User: What surface does this 82-residue minibinder cover on its target, a TlpA family protein disulfide reductase from Nevskiaceae?

Target: MRWRSAAAALMWVSGAALALGTGELPPDLVAQDHNGTTQRPQDYRGRVLYIDFWASWCAPCLQELPALQRLYAERAPRGFAVLAINVDTRRSDAQRLLDRLQLSFPIVFDPDGVWPERFALPGMPTGYLIGRNGRVRHVQVGFREGDLATLELAIDQALEESP

Starting binder: PEKLSAAELSALNRIIFRILRKLEKQMHRLFPDPDEDNPEYRWFRQIMSFLYQLMGKNGDPEEIMESLRELVIRIREYERRQ

Computed backbone of the complex, before any changes:
């Protein structure tokens, strides 16, 4: 089996949003969050959704999550939602951190790595800002100096959109 | 030296992610509970951190190659202590 043929087949099987960027729809995935609530990106149409990928062994992710909680708490009344996808293969590693981080947005545990594979993650943390029309407006890769301000501006701009 | 294309970088990142998941599973077998005082447990955490940083390099081949060289050195040092 040739590598190019295998890579092409994986891209086709993974769905229409393999090259996920501005203007694209997120993959049509469904999961239960940590409270047993069904979570599906397409159900957030009309709200601004940030899908955040993180792991307990990702040091920049641990810096990002408290900042994301602040952004969420401040903007949720305006229609900002967060869906955090944890990719740890063992939930207890993530749970130790969650017990210390008072996060109020939904957490999806994805130990099989289905979501990061379908999104073809370019790094971690990675977040996908989805506008009210359900399309990606911004992709945030990493958590470097200045990234929080860039993300905050992108969120506020997306919140000004009409549904 | 050629920069990686977007498709090549995505494929590399998926391979790195799969290696990270395999290492995480091995770490859990050897250390059923986190043990931050154990040098071998910390070594697994450091290796995973290095691999994770590779995913975030935005396709700079020289940074990726340097990180991979450093990783190989750390693995060889670990194996010699066994």
């Amino acid at each position: 089996m040739r590598w190019r043929s295998a890579a092409a087949a994986l891209m086709w099987v993974s769905g229409a949003a393999l090259a996920l960027g501005t203007g694209e729809l997120p993959p049509d995935l469904v999961a239960q969050d940590h409270n047993g609530t069904t979570q599906r990106p397409q159900d957030y149409r009309g709200r601004v959704l940030y899908i955040d990928f993180w792991a307990s062994w990702c040091a920049p992710c641990l810096q990002e999550l408290p900042a994301l909680q602040r952004l969420y708490a401040e903007r949720a009344p305006r229609g900002f939602a967060v869906l955090a996808i944890n990719v740890d293969t063992r939930r207890s590693d993530a749970q130790r951190l969650l017990d210390r981080l008072q996060l109020s947005f939904p957490i999806v545990f994805d130990p099989d790595g289905v979501w990061p594979e379908r999104f073809a993650l370019p790094g971690m943390p990675t977040g996908y800002l989805i506008g009210r029309n359900g399309r990606v407006r911004h992709v945030q890769v990493g958590f470097r100096e200045g990234d929080l301000a860039t993300l905050e501006l992108a969120i506020d701009q997306a919140l000004e959109e009409s549904p | 030296p050629e920069k990686l294309s977007a498709a090549e970088l995505s494929a590399l990142n998926r391979i790195i992610f799969r290696i990270l998941r395999k290492l995480e599973k091995q770490m859990h077998r050897l250390f059923p509970d986190p043990d931050e005082d154990n040098p071998e447990y910390r070594w697994f955490r450091q290796i995973m951190s290095f691999l994770y940083q590779l995913m975030g390099k935005n396709g700079d081949p020289e940074e990726i190659m340097e990180s991979l060289r450093e990783l190989v050195i750390r693995i060889r040092e670990y194996e010699r202590r066994q």

Expert: The surface in question is mostly loops, bordered by stretches of helix, though the starting binder has no reliable placement on it. All structures and binding effects here are computed, not measured.

User: Would E2I+H28N leave the binder binding any differently?

Expert: No, essentially no differently in the prediction. Ile2, in a binder loop, makes no lasting contact, while Asn28, in the first helix, hydrogen-bonds to target Thr89 and Arg90. The start offers no dependable contacts for comparison, and it remains the current lead.

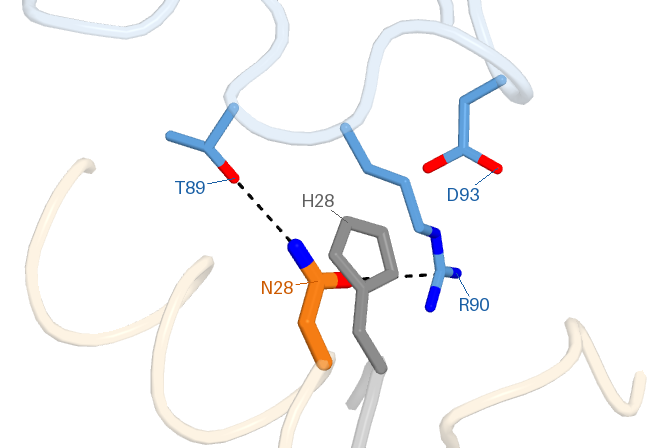
H28N beside target Thr89, Arg90 and Asp93, with the old side chain gray, the new one orange and target residues blue. Throughout, dashed lines are the polar contacts of just the one model drawn; the description keeps to bonds found in a majority of the models.

User: Is G59A a favourable swap?

Expert: Yes, it is predicted to be favourable and becomes the current lead. Ala59 sits in a binder loop with no steady hold on the target, so contacts don't explain the gain. Alanine is less flexible than glycine and may steady the fold.

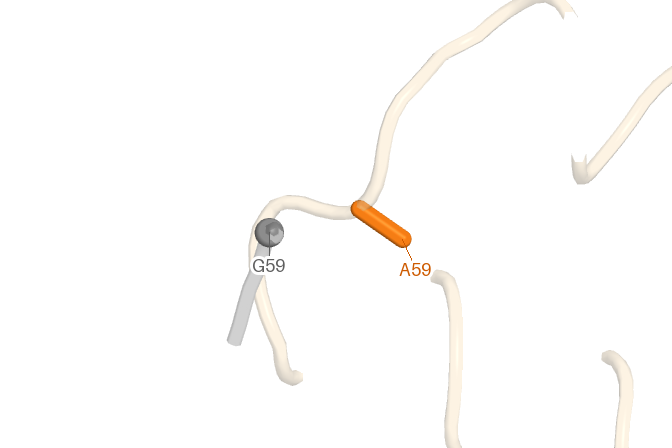
G59A, with no target residue close enough to draw.

User: Should H28N alone go into affinity maturation?

Expert: No, it is predicted to undermine binding here. Binder His28 hydrogen-bonds to target Thr89 and Asp93. The smaller asparagine bonds to Thr89 and Arg90, giving up Asp93 and its packing against Thr89. That trade may be the cost, though contacts also shift elsewhere.

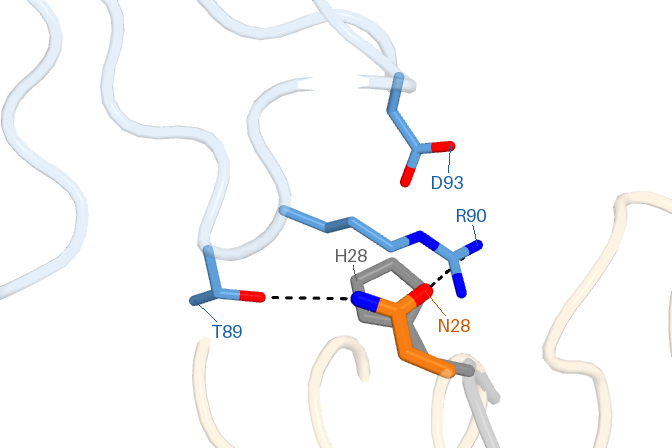
H28N with target Thr89, Arg90 and Asp93.

User: Is S5N likely to gain or lose affinity?

Expert: Likely neither; predicted affinity holds. Neither polar side chain engages the target steadily from this binder loop, and Ser5 stays.

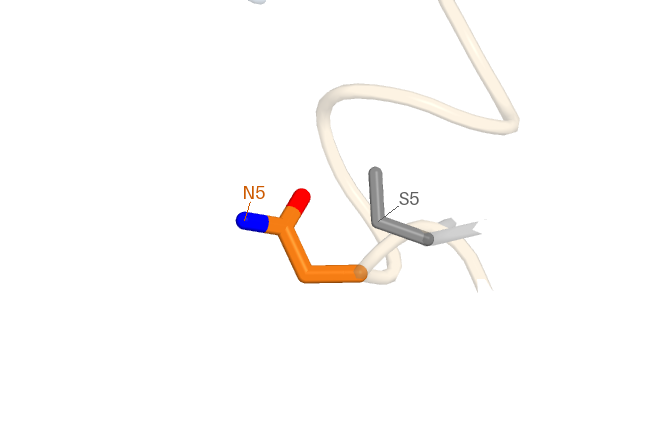
S5N, with no target residue within drawing range.

User: Rank M65W against the current lead.

Expert: They look equivalent in the model, so Met65 stays. From the binder's third helix it touches target Trp3. The bulkier tryptophan loses that contact while binder Glu62 picks it up.

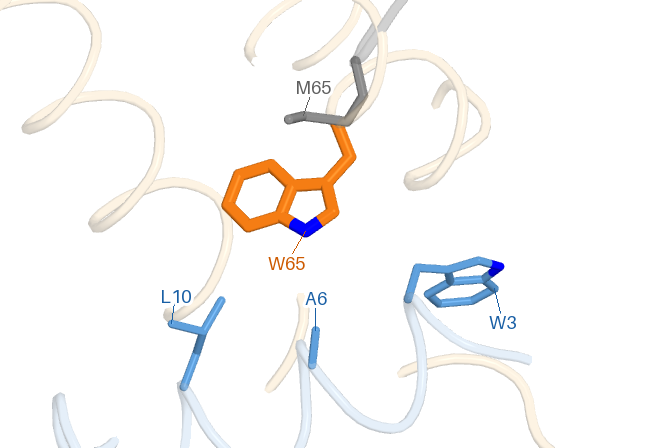
M65W near target Trp3, Ala6 and Leu10.

User: Is the E24K variant a weaker or stronger partner?

Expert: Far weaker, by prediction, and it is dropped. Glu24, in the binder's first helix, lies against target Trp57 and Thr89 and hydrogen-bonds to both, including Thr89's backbone. With lysine, the binder has no reliable placement. Nearby target Asp88 might seem to invite a positive charge, but lysine cannot accept hydrogen bonds as glutamate does, which probably matters more.

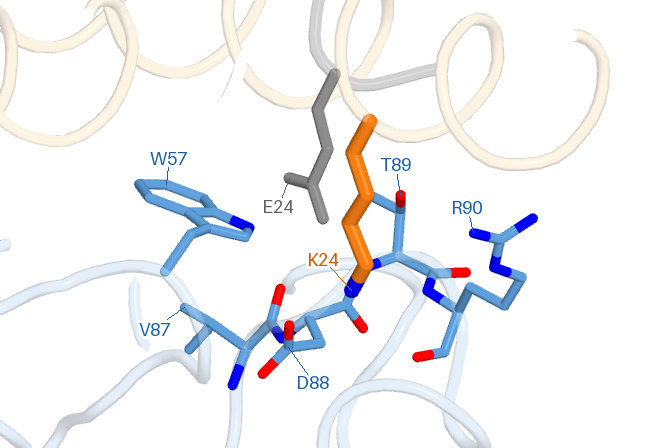
E24K laid onto the earlier pose, with target Trp57, Asp88 and Thr89.

User: Would R21F change binding?

Expert: Yes, predicted binding is much weaker. Arg21, in the binder's first helix, hydrogen-bonds to the backbone of target Val87 and Pro111. Phenylalanine has no donor for those carbonyls, and the model no longer settles on a pose.

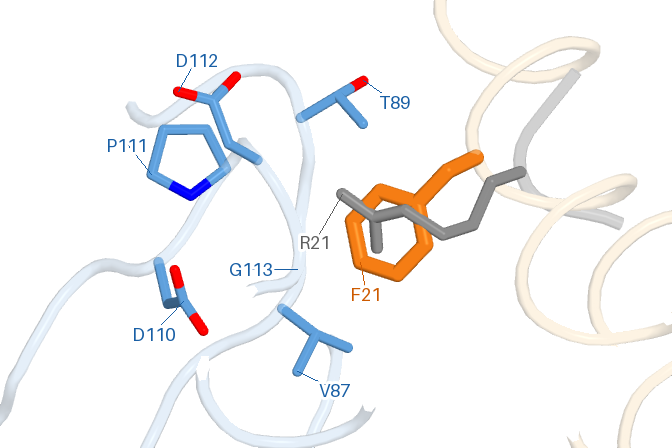
R21F near target Val87 and Pro111.

User: Is R21Y a favourable swap?

Expert: No, it is predicted to be strongly unfavourable, again leaving the placement uncertain. Tyrosine has a hydroxyl, but one donor on a rigid ring apparently cannot replace arginine's bonds to two target backbone sites. Arg21 stays.

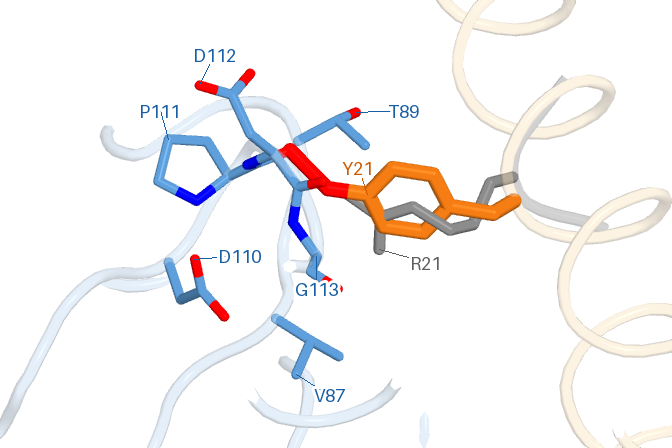
R21Y near target Val87 and Pro111.

User: Should R14L+I15T go into maturation?

Expert: Yes, the pair is predicted to boost binding and becomes the current lead. Both sit in the binder's first helix. Arg14 touches target Ala16 and forms a salt bridge with target Glu117, whereas Leu14 simply rests against Glu117. Thr15 keeps isoleucine's contact with target Leu10. That salt bridge seems dispensable, but neither swap can be credited alone.

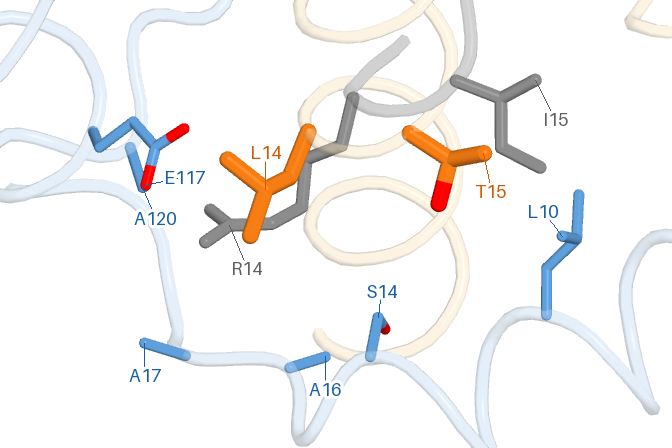
R14L+I15T with target Leu10, Ala16 and Glu117.

User: Is R21V likely to gain or lose affinity?

Expert: It is predicted to lose a great deal and is discarded. Short, nonpolar valine cannot bond to the backbone of target Val87 and Pro111, and no dependable pose remains. Small and large replacements both fare badly, suggesting that arginine's reach and donors are what count.

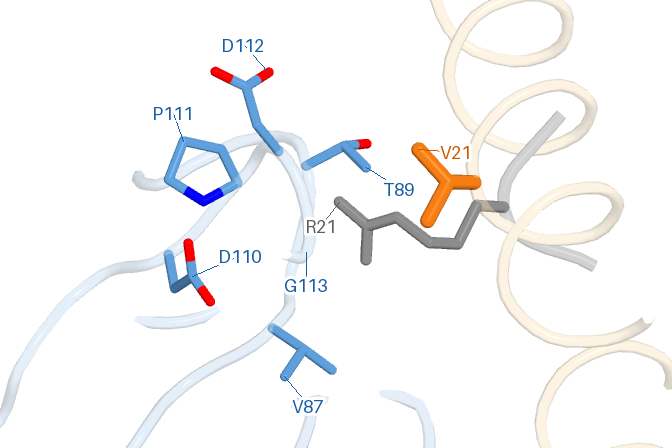
R21V near target Val87 and Pro111.

User: Which binds more strongly, R18M or the current lead?

Expert: The current lead, by a wide predicted margin. Arg18, in the binder's first helix, forms a salt bridge with target Glu117. Uncharged methionine holds no steady contact, and binder Phe17 also loses touch with Glu117. With Arg14 already gone, this acidic residue probably needs its remaining positive partner.

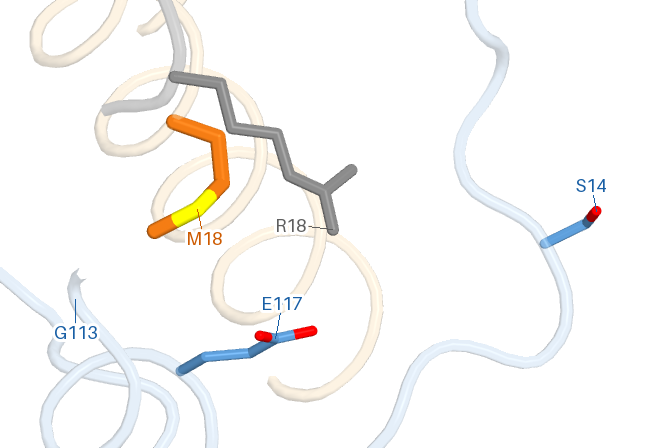
R18M near target Gly113 and Glu117.

User: Is P32S+Y41F a weaker or stronger partner?

Expert: Weaker in the model, so both are left out. Ser32, in a binder loop, keeps proline's backbone hydrogen bond to target Arg90, but binder Phe31 loses its own. In the second helix, Tyr41 grazes target Arg90 and Asp93, while phenylalanine makes no lasting contact. A looser loop or the missing hydroxyl could be responsible.

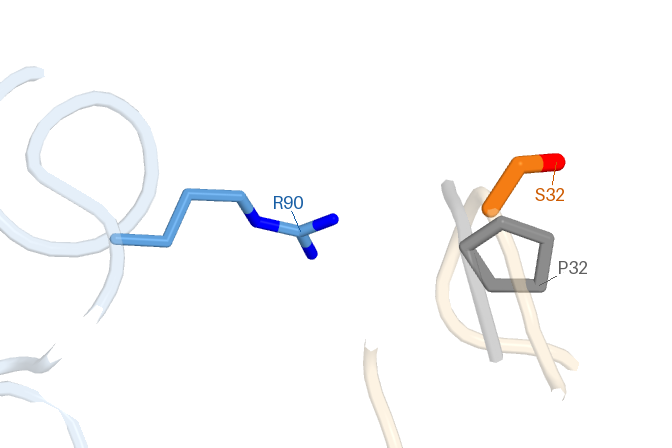
P32S beside target Arg90.

User: Would P1L make any difference?

Expert: Essentially none to predicted binding. Neither residue holds the target from the binder's tip, and contacts lost with target Leu18 and Glu117 carry no evident cost. Pro1 stays.

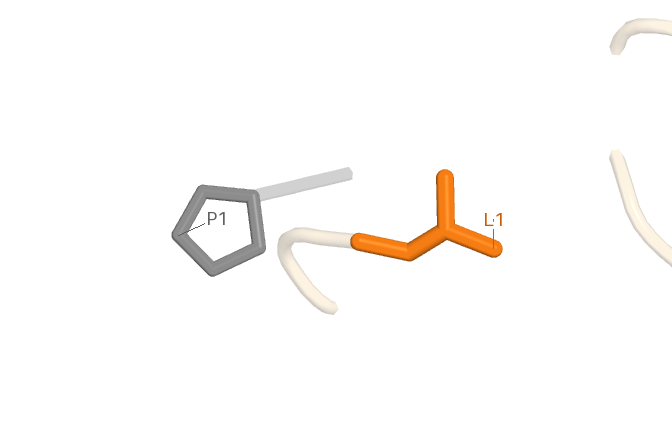
P1L, with the old binder laid onto the new pose and no target residue close enough to draw.

User: Is H28N favourable on the current lead?

Expert: Yes, this time it is predicted to be favourable, and it is carried forward. In this design, binder His28 bonds to target Thr89 and Arg90, with no Asp93 bond to lose. Asn28 keeps the Thr89 bond, lies against Arg90 and bonds to it through its own backbone. Binder Lys3 and Leu4 also gain contacts with target Arg4 and Trp3. The swap's value seems to depend on its surroundings.

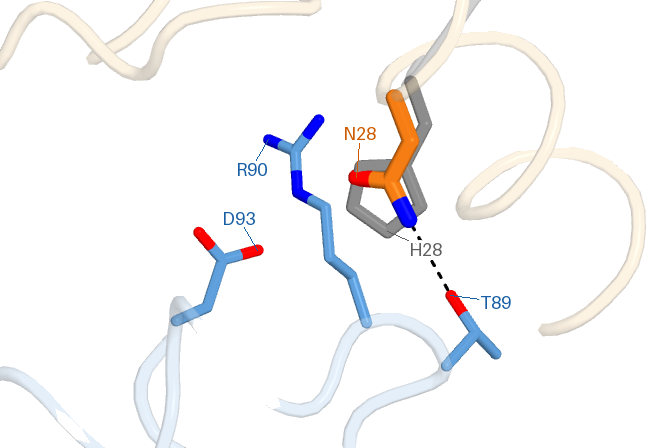
H28N with target Thr89, Arg90 and Asp93.

User: Should E24K+P61L go into maturation?

Expert: No, the pair is predicted to undermine binding severely. Binder Glu24 bonds to target Trp57 and Thr89, and Pro61, in the third helix, touches target Trp3. The variant cannot be placed with confidence. E24K did that alone earlier, so it is the likely cause, and P61L's effect is unknown.

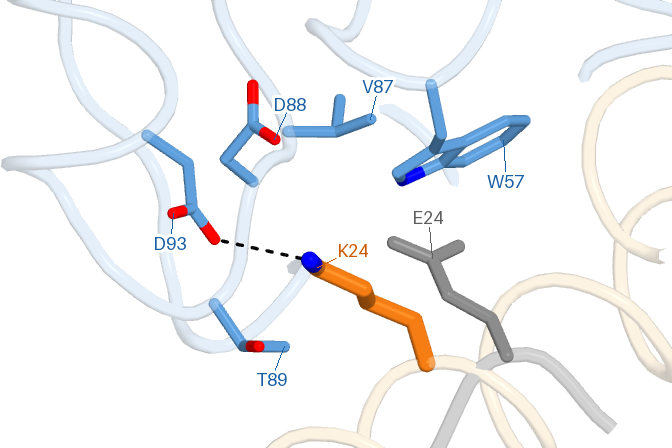
E24K near target Trp57, Asp88 and Thr89.

User: Is S10T+F17M likely to gain or lose affinity?

Expert: It is predicted to gain and becomes the current lead. In the binder's first helix, Ser10 bonds to the backbone of target Ala17 and Ala19. Thr10 keeps the Ala19 bond and, with its extra methyl, nestles against target Leu18. Flexible Met17 retains phenylalanine's contact with target Pro116 but not Glu117. Binder Leu14, Tyr52 and Met55 newly meet target Ala120, Gly123 and Pro122, respectively. A closer fit along that loop may explain the gain, which belongs to the pair.

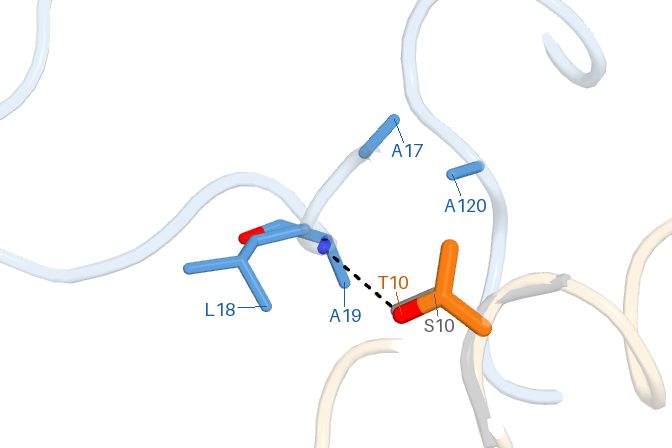
S10T with target Ala17, Leu18 and Ala19.

User: Rank A7E against the current lead.

Expert: Their predicted binding looks equivalent, so Ala7 stays. From the binder's first helix, alanine only brushes target Leu18. The longer glutamate lies against target Met11 and Leu18, but these nonpolar neighbours offer its charge little.

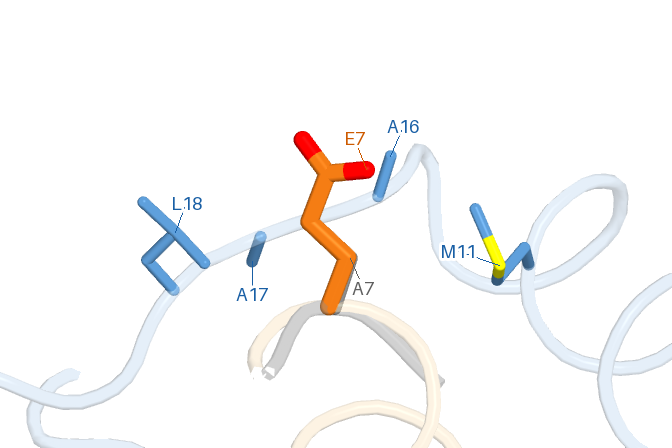
A7E near target Met11 and Leu18.

User: Is M48I a weaker or stronger partner?

Expert: Far weaker, the model predicts, so Met48 stays. From the binder's second helix, methionine rests against target Trp57. With isoleucine, no trustworthy pose emerges. It is also hydrophobic, but its shorter, branched shape probably fits the ring poorly.

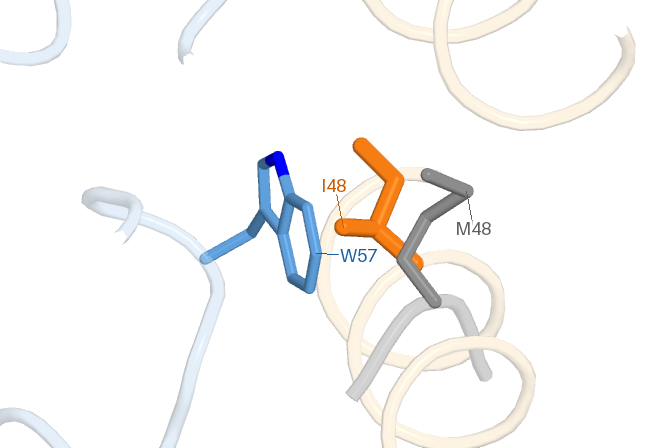
M48I laid onto the earlier pose, beside target Trp57.

User: Which design comes out best, and what does this target want?

Expert: The best carries S10T+R14L+I15T+F17M+H28N+G59A. It has a confidently modelled interface and is predicted to bind far better than the start.

Final binder: PEKLSAAELTALNLTIMRILRKLEKQMNRLFPDPDEDNPEYRWFRQIMSFLYQLMGKNADPEEIMESLRELVIRIREYERRQ

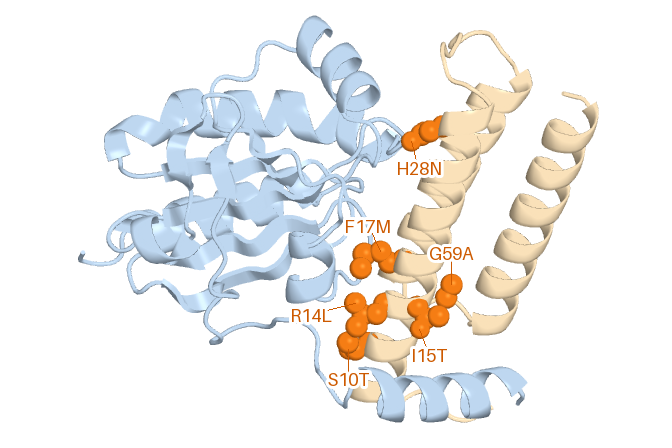
The final complex, with the target pale blue, the binder pale orange and side chains that differ from the start as orange spheres.

The predictions favour three polar anchors on the binder's first helix: Arg18 pairing with target Glu117, Arg21 donating hydrogen bonds to the backbone of target Val87 and Pro111, and Glu24 bonding to target Trp57 and Thr89. On the second helix, they favour flexible, unbranched Met48 against target Trp57. Binder Arg45, Ser49 and Tyr52 also surround that ring, though no step tests them.

Around this core, the predictions favour binder Thr10, Leu14, Thr15 and Met17, each introduced as part of a pair, along with Ala59 in a loop. Binder Asn28 suits target Thr89 and Arg90, but only in some backgrounds.

They argue against removing the charge at binder position 18, putting aromatic or small nonpolar residues at 21, reversing the charge at 24, branching the side chain at 48, or making P32S+Y41F together. The swaps tried at binder positions 1, 5, 7 and 65 leave predicted binding about the same.